Target, a YbjN domain-containing protein from Acidithiobacillus ferrivorans (possibly a single domain of it): MRLLSEEEITLDVIRDVLKNVCHQVVEEDGSLWVSDESVSVGKKDGDSIVTFSFFIALPEHVDESTVRNVTLHCNDRYMFCKTIARDGYLEMYYQLDVAGGIFAHNIIHSIRRTSKIATGIVERLDALDLLNSGES

Starting design, a 91-residue minibinder: MKYEGLGSSPAAILATAREIARQGDPEAEVAFFPSPAVALQVAFRAKQELRREDPDGDDPEVARLLEVARVFEREAFRRVRRSPAYSRFRR

A model of the two together, with the target as the first chain:
Amino acid sequence: MRLLSEEEITLDVIRDVLKNVCHQVVEEDGSLWVSDESVSVGKKDGDSIVTFSFFIALPEHVDESTVRNVTLHCNDRYMFCKTIARDGYLEMYYQLDVAGGIFAHNIIHSIRRTSKIATGIVERLDALDLLNSGES
Amino acid sequence: MKYEGLGSSPAAILATAREIARQGDPEAEVAFFPSPAVALQVAFRAKQELRREDPDGDDPEVARLLEVARVFEREAFRRVRRSPAYSRFRR
């Protein structure tokens, strides 16, 4: 697996690494969308952090205490990531520090771990009847 | 509502995926969900169920439905990213 220097790790290089193992990786508005994993990937210029994000819709009328408790639960249960409540949805994000360089497979591993955590969160919220699935 | 009964049922999720595909314009179908974040969640669950139906990728109909779900999902994410809540927080 190829070693990437910190200076090489741009969104373009990340896209190329991910395209080796993923169906579709599309760049739009300064981020990547990775369809196989349902994950957004971002990196700011001059920054050594690659951010992988997943989004979970919340029920329309969920109260603040339930949102707070769910967020605390996710952060307690799942390592390596942070889950934050936003207006109408949760964002879970995983951050990879690439200062000093990393192997290309670390990028692949990071997005797969993000997707695995995301699946766990969705299954947990489903079991608690806390997913927004539209009107039923 | 155009896309109903989505709860947790695999059958309902798959029926929704098939209906999105039947309409012929998956990007347009995002607007019929309560929010783009809901559309993203539906797409994610639909892809999971489709992959479970055809884990080896041998069924051309499942492959077609997966591609439709990906197009739908990409548009849903595009709308999430452009929302005021997303933009305001990430500044």
């Amino acid at each position: 697996m190829r070693l990437l220097s910190e200076e090489e790790i741009t969104l373009d290089v990340i896209r190329d690494v991910l395209k080796n193992v993923c169906h579709q990786v599309v760049e739009e508005d300064g981020s990547l969308w990775v369809s196989d994993e349902s994950v957004s990937v971002g990196k700011k210029d001059g920054d050594s952090i690659v951010t992988f994000s997943f989004f979970i819709a919340l029920p329309e009328h969920v109260d603040e205490s339930t949102v707070r408790n769910v967020t605390l639960h996710c952060n307690d249960r799942y390592m390596f990531c942070k889950t934050i409540a936003r207006d109408g949805y949760l964002e879970m994000y995983y951050q990879l520090d690439v200062a000093g360089g990393i192997f290309a497979h670390n990028i692949i591993h990071s997005i797969r771990r993000t997707s695995k955590i995301a699946t766990g969160i969705v299954e947990r919220l489903d079991a608690l009847d806390l997913l927004n699935s539209g009107e039923s | 509502m155009k896309y109903e009964g989505l709860g947790s049922s695999p059958a309902a999720i798959l029926a929704t995926a098939r209906e999105i595909a039947r309409q012929g314009d998956p990007e347009a179908e995002v607007a019929f969900f309560p929010s783009p974040a809901v559309a993203l969640q539906v797409a994610f669950r639909a892809k999971q169920e489709l992959r479970r139906e055809d884990p080896d990728g041998d069924d051309p109909e499942v492959a077609r439905l997966l591609e439709v779900a990906r197009v739908f999902e990409r548009e849903a994410f595009r709308r999430v990213r452009r929302s005021p809540a997303y933009s305001r927080f990430r500044r």

The site was a β-sheet surface of the target, including W33, S38, F54, F55 and Y89, bordered by a helix bearing T119, V122 and D126 and by loops containing D29, S35, D36 and D87. The starting binder covered it with helices 3, 4 and 5. All structures and binding outcomes here were computed predictions, not assay measurements. Each variant carried mutations in the binder and was compared with the template, the best design up to that point.

## Variant 1: E73I and F89Y

E73I with F89Y scored far below the starting design. In helix 4, binder E73 had rested against target W33 and hydrogen-bonded to S38, while F89 in helix 5 had lain against target R86. Isoleucine cannot make that hydrogen bond, a possible cause, but the variant could not be placed reliably and neither mutation was tested alone.

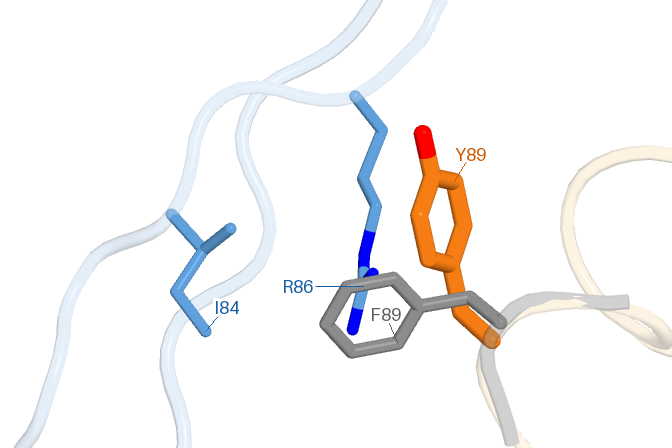
F89Y near target I84 and R86, with the old side chain in gray, the new one in orange and target residues in blue. Each close-up shows one of several predicted models, with close polar atoms joined by dashes; the text follows the consensus of the predictions, so the two can differ.

## Variant 2: K47Q and R51Y

Predicted binding was greatly reduced by K47Q and R51Y, both in helix 3. Binder K47 had hydrogen-bonded to target S38 and the S35 backbone, and R51 to the D36 backbone. The model found no dependable binding mode. Removing two long, positively charged donors beside an acidic loop may have been responsible.

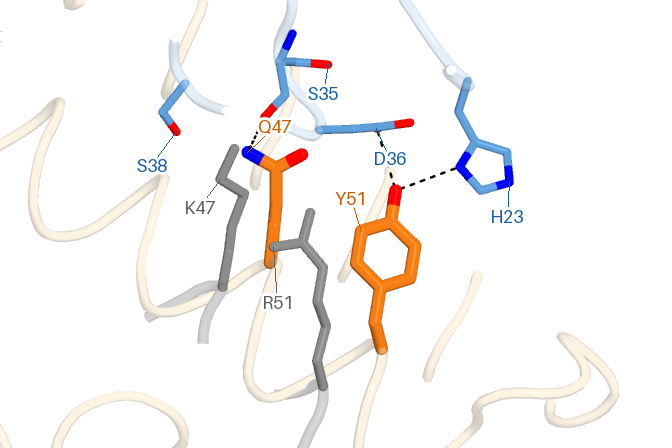
K47Q and R51Y with target H23, S35, D36 and S38.

## Variant 3: L6V and R74E

The L6V and R74E variant outperformed the starting design in silico and became the template. Binder loop position 6 only grazed the target's C-terminal tail with either residue. In helix 4, R74 had contacted target V26 and formed a salt bridge with E28, whereas E74 hydrogen-bonded to S35. Binder R81 gained a bond to the target's E28 backbone, and E67 lost one to Q24. This rearrangement seemed the likelier source of the gain, although it was not separated from L6V.

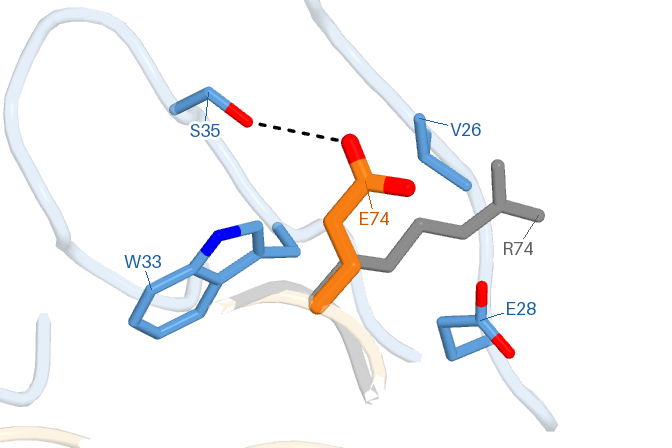
R74E among target V26, E28, W33 and S35.

## Variant 4: R51H

R51H was predicted to destabilize the complex severely. In this template, binder R51 only brushed target S35 and D36, and the shorter histidine kept no consistent contact. Arginine's charge may have complemented the acidic loop, but such light contacts did not explain so large a loss.

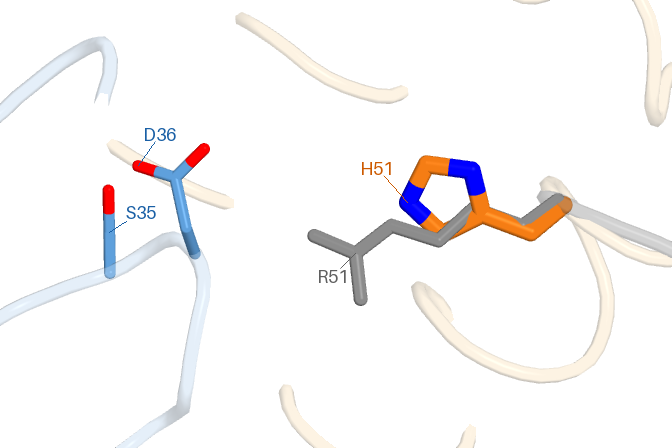
R51H beside target S35 and D36.

## Variant 5: F89H

With F89H, predicted binding was essentially unchanged, and the template was retained. Histidine lay against target R86 as phenylalanine had and added a hydrogen bond to it. Either ring apparently suited this position, and the extra bond brought no evident benefit.

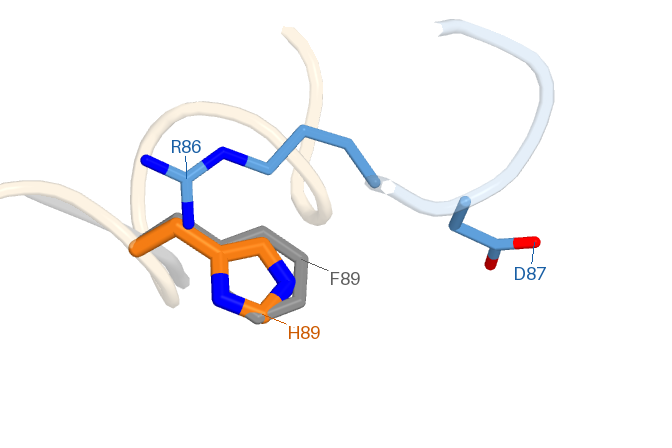
F89H next to target R86 and D87.

## Variant 6: A37K and R78H

Together, A37K and R78H underperformed the template by a wide margin in silico. In helix 3, A37 had fitted against target A57 and Y89, but lysine kept only Y89. In helix 4, H78 replaced arginine's salt bridge to target E28 with a hydrogen bond. Binder E73 also lost a bond to target W33, and V80 its contact with F55. Crowding at 37 or the loss of charge at 78 could have been the cause.

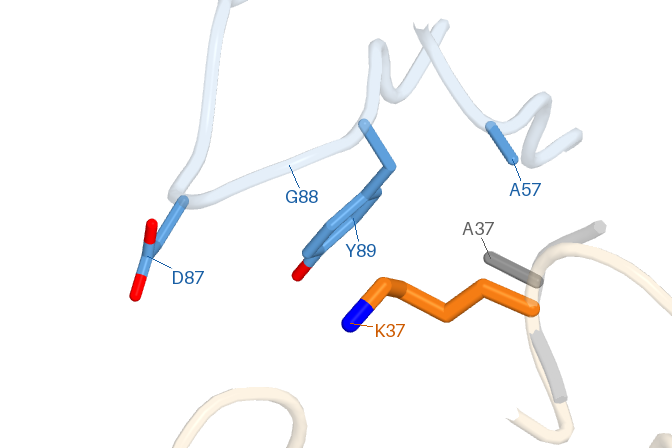
A37K near target A57, D87 and Y89.

## Variant 7: E73I and V80P

The combination of E73I and V80P scored far below the template. Binder E73 had hydrogen-bonded to target W33 and S38, and V80 had touched F55. No reliable complex emerged. Isoleucine removed the polar group, as in variant 1, but proline could also have distorted helix 4.

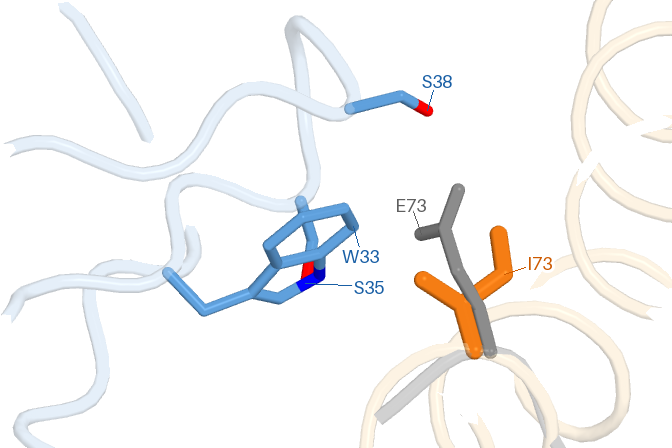
E73I with target W33, S35 and S38, with the variant superimposed on the template's pose.

## Variant 8: F44Y and K47E

Predicted binding fell sharply with F44Y and K47E, and the binder's placement became uncertain. In helix 3, F44 had occupied a largely nonpolar patch formed by target F54, T119, V122 and S38, where a tyrosine hydroxyl might be poorly accommodated. Glutamate at 47 could not donate lysine's hydrogen bonds to target S35 and S38. Either change might have accounted for the loss.

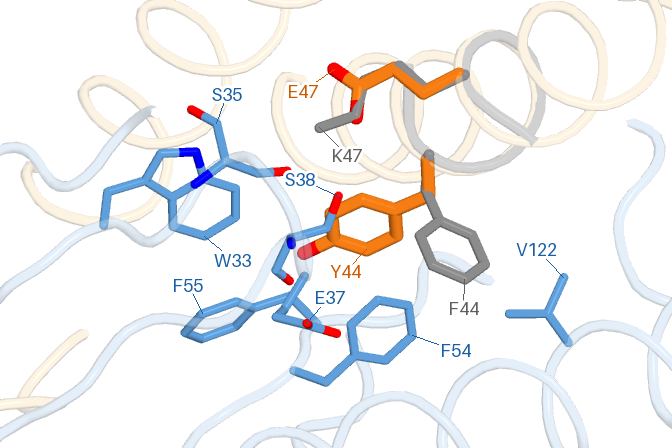
F44Y and K47E near target S35, S38, F54 and V122, overlaid on the template's pose.

## Variant 9: E4S and E74A

E4S with E74A underperformed the template in silico. Binder loop position 4 went from no stable contact to grazing target S133 and G134. Alanine at 74 gave up the hydrogen bond to target S35 and scarcely reached W33, while binder F89 and R90 lost their contacts with target R86 and E91. The result was consistent with a useful role for E74, without isolating it.

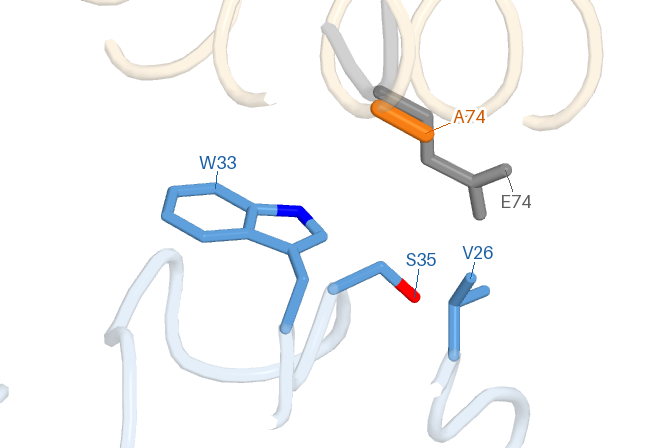
E74A with target V26, W33 and S35.

## Variant 10: E4R and K47I

The E4R and K47I pair scored far below the template. Binder E4 had made no lasting contact, whereas isoleucine at 47 removed the amine that bonded to target S35 and S38. As in variants 2 and 8, replacing K47 coincided with the loss of a credible binding mode, which implicated the lysine despite the accompanying mutations.

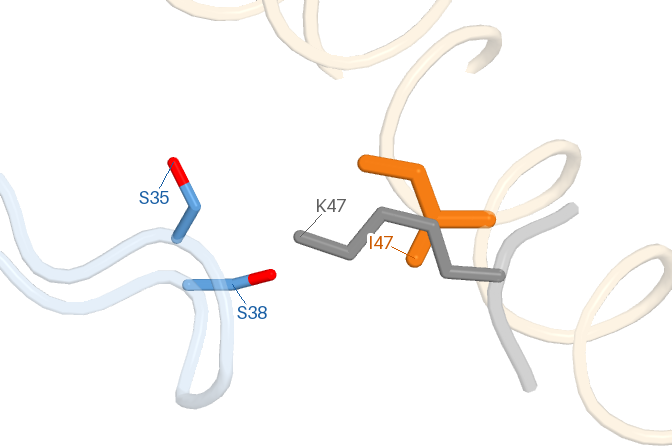
K47I beside target S35 and S38.

## Variant 11: F44W

F44W was predicted to stabilize the complex and was carried forward. Tryptophan kept phenylalanine's contacts with target F54, T119 and V122, though not S38 in this model. Its larger ring probably filled the patch between sheet and helix more completely. Elsewhere, binder A85 gained contact with target Y89, while S8 lost a hydrogen bond to target D126 and R88 a salt bridge to D87.

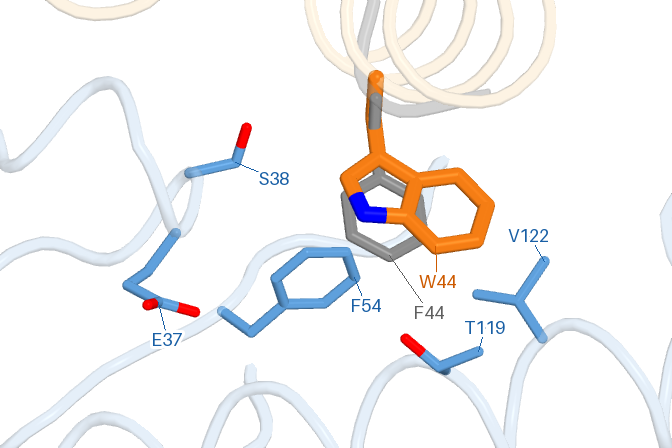
F44W against target S38, F54, T119 and V122.

## Variant 12: V80F and F89H

Predicted binding was improved by V80F with F89H, and both entered the template. Binder V80 had touched only target F55, whereas phenylalanine reached both F55 and Y89. H89 stayed against target R86. Binder A85 gained a backbone hydrogen bond to target Y89 and R88 regained its salt bridge, although A37, V38 and L40 lost some packing. Because F89H alone had been neutral on an earlier template, the added aromatic surface at 80 was the probable source of the gain.

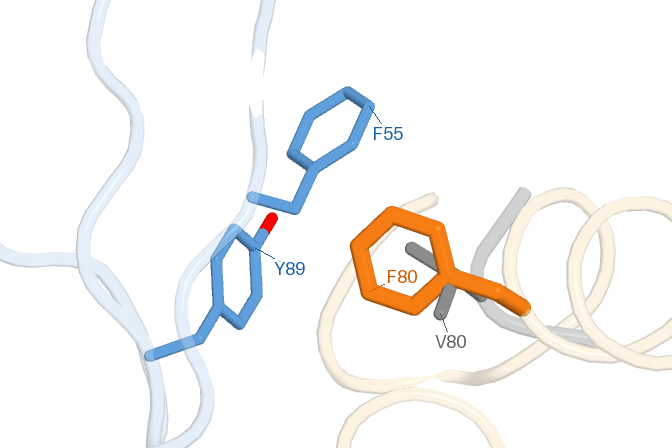
V80F with target F55 and Y89.

## Variant 13: Q48L and R70E

Q48L and R70E together scored below the template. In helix 3, Q48 had lightly touched target T119, and leucine made no persistent contact. In helix 4, R70 had lain against target Q24 and S35, while glutamate contacted S35 and hydrogen-bonded to H23. Binder F77 and R81 lost packing against target E28. Added negative charge may have suited this acidic surface poorly, but the two mutations were not separated.

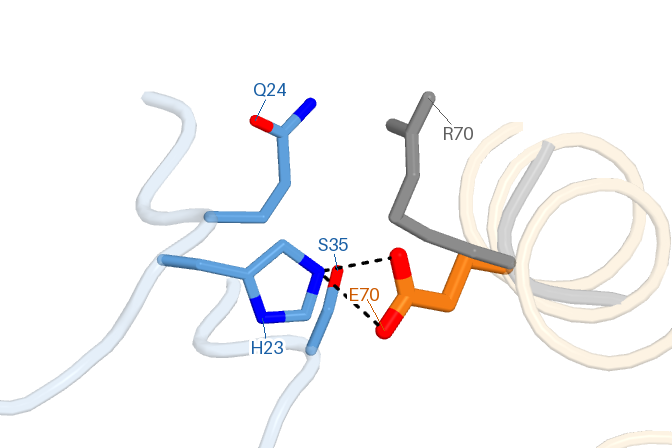
R70E near target H23, Q24 and S35.

## Variant 14: E73K and E74D

The double mutation E73K and E74D was predicted to destabilize the complex. K73 lost glutamate's hydrogen bond to target W33 and bonded to S38 and the S35 backbone, the very partners that binder K47 lost. The two lysines therefore appeared to compete. The shorter D74 bonded to target W33 and S35 but no longer touched V26, which may also have contributed.

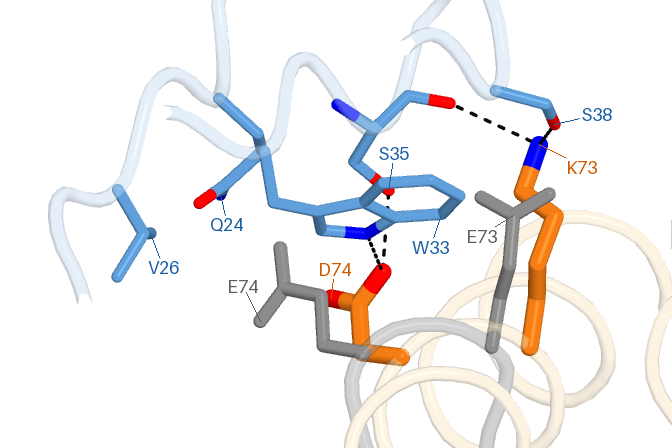
E73K and E74D among target V26, W33, S35 and S38.

## Variant 15: E73L and R90K

In silico, E73L with R90K greatly underperformed the template. In the binder's terminal loop, K90 reproduced arginine's salt bridge to target E91 and its proximity to the like-charged R86. L73 still lay against target W33 but could not hydrogen-bond to it or to S38. Since the contacts at 90 were preserved, the missing carboxylate was the more plausible cause.

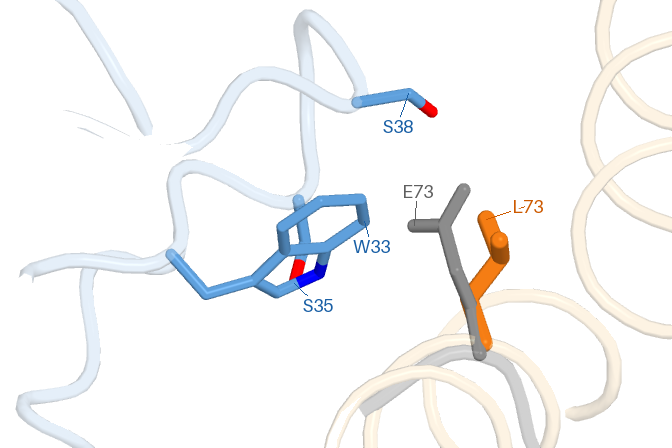
E73L with target W33, S35 and S38.

## Variant 16: G5S and F80Y

G5S with F80Y strongly reduced predicted binding. Serine at binder loop position 5 made only a glancing new contact with target S133. Y80 retained the contacts with target F55 and Y89 and added a hydrogen bond to Y89, but binder A85 lost its backbone bond to that residue, and Y86 left target F55. The hydroxyl may have displaced helix 5, although an effect of losing the flexible glycine could not be excluded.

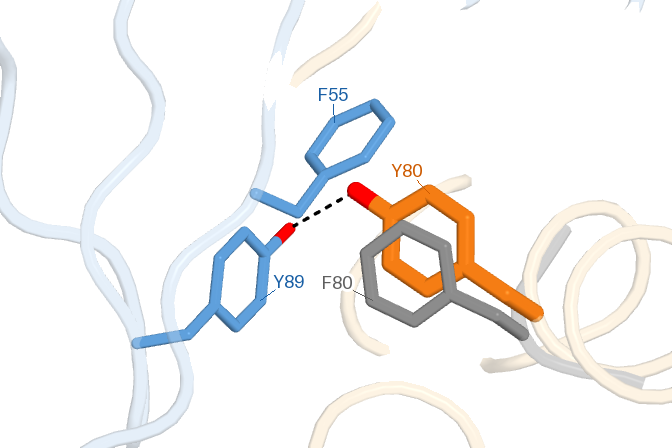
F80Y beside target F55 and Y89.

## Variant 17: F77E and R81N

F77E and R81N, both in helix 4, scored far below the template. Binder F77 had covered target E28, W33 and S40, and R81 had hydrogen-bonded to S31 and the backbone of E28 and D29. The variant gave no trustworthy pose. Glutamate put negative charge near target E28 in place of a ring, and asparagine lacked arginine's reach and charge, so both changes could have been costly.

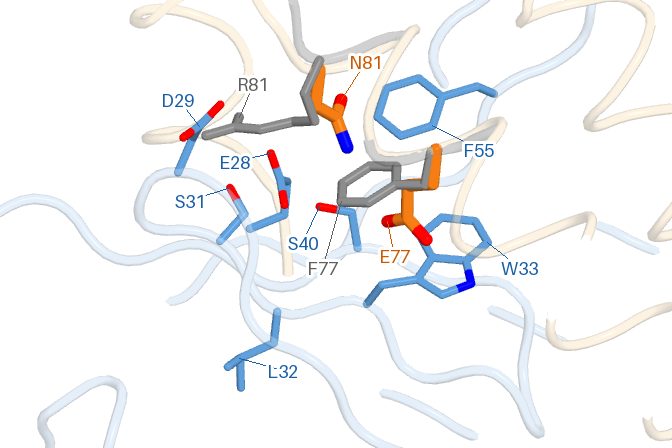
F77E and R81N near target E28, D29, S31, W33 and S40, superimposed on the template's pose.

## Variant 18: W44F

The reversion W44F underperformed the template in silico. Phenylalanine contacted the same target residues as tryptophan did here: S38, F54, T119 and V122. Together with variant 11, this suggested that the advantage lay in how fully the ring filled the patch.

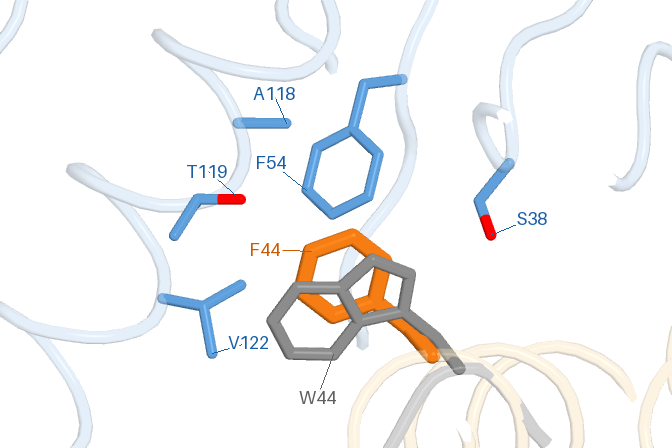
W44F against target S38, F54, T119 and V122.

## Variant 19: Q41T

Q41T scored about level with the template and was not adopted. In helix 3, threonine kept glutamine's hydrogen bond to the target's A57 backbone and leaned on I56 instead of A57. Either polar side chain apparently served, and new target contacts from binder V6 and G7 brought no net benefit.

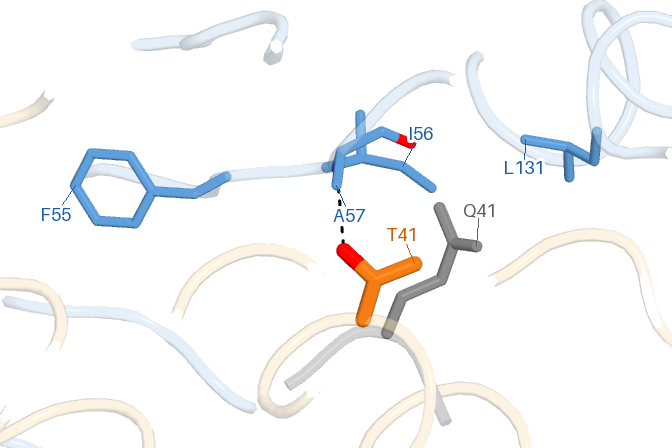
Q41T near target I56, A57 and L131.

## The final design

Variant 12 was the best design overall, carrying L6V, F44W, R74E, V80F and F89H. It scored far above the starting design, and its interface was predicted with confidence.

Final sequence: MKYEGVGSSPAAILATAREIARQGDPEAEVAFFPSPAVALQVAWRAKQELRREDPDGDDPEVARLLEVARVFEEEAFRRFRRSPAYSRHRR

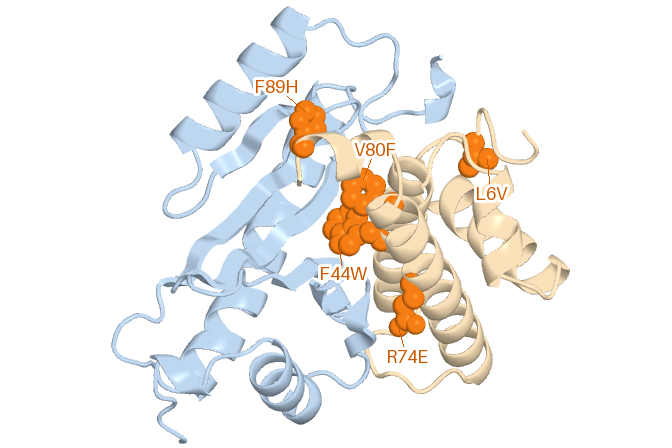
The whole final complex, with the target in pale blue, the binder in pale orange and side chains that differ from the start as orange spheres.

## What the predictions favored

The predictions favored large aromatic side chains on the target's nonpolar patches. The clearest case was tryptophan at binder position 44, against target F54, T119 and V122. Evidence from paired mutations also supported phenylalanine at 80, against target F55 and Y89, and at 77, over target W33.

The polar contacts appeared to need particular donors and acceptors. Target S35, S38 and W33 were best matched by lysine at binder position 47 and glutamates at 73 and 74. Binder arginines 78 and 81 met the target's E28 and D29, and R51 was preferred to histidine despite its sparse contacts. Binder position 41 accepted glutamine or threonine, and 89 phenylalanine or histidine.

The changes to avoid, inferred mostly from double mutations, were replacing K47, putting a nonpolar residue or lysine at 73, shortening E74, introducing tyrosine at 44 or 80, lysine at 37 or proline in helix 4, and removing the arginines at 51, 70, 78 or 81. An additional hydrogen bond did not by itself improve predicted binding, particularly when neighboring contacts were lost.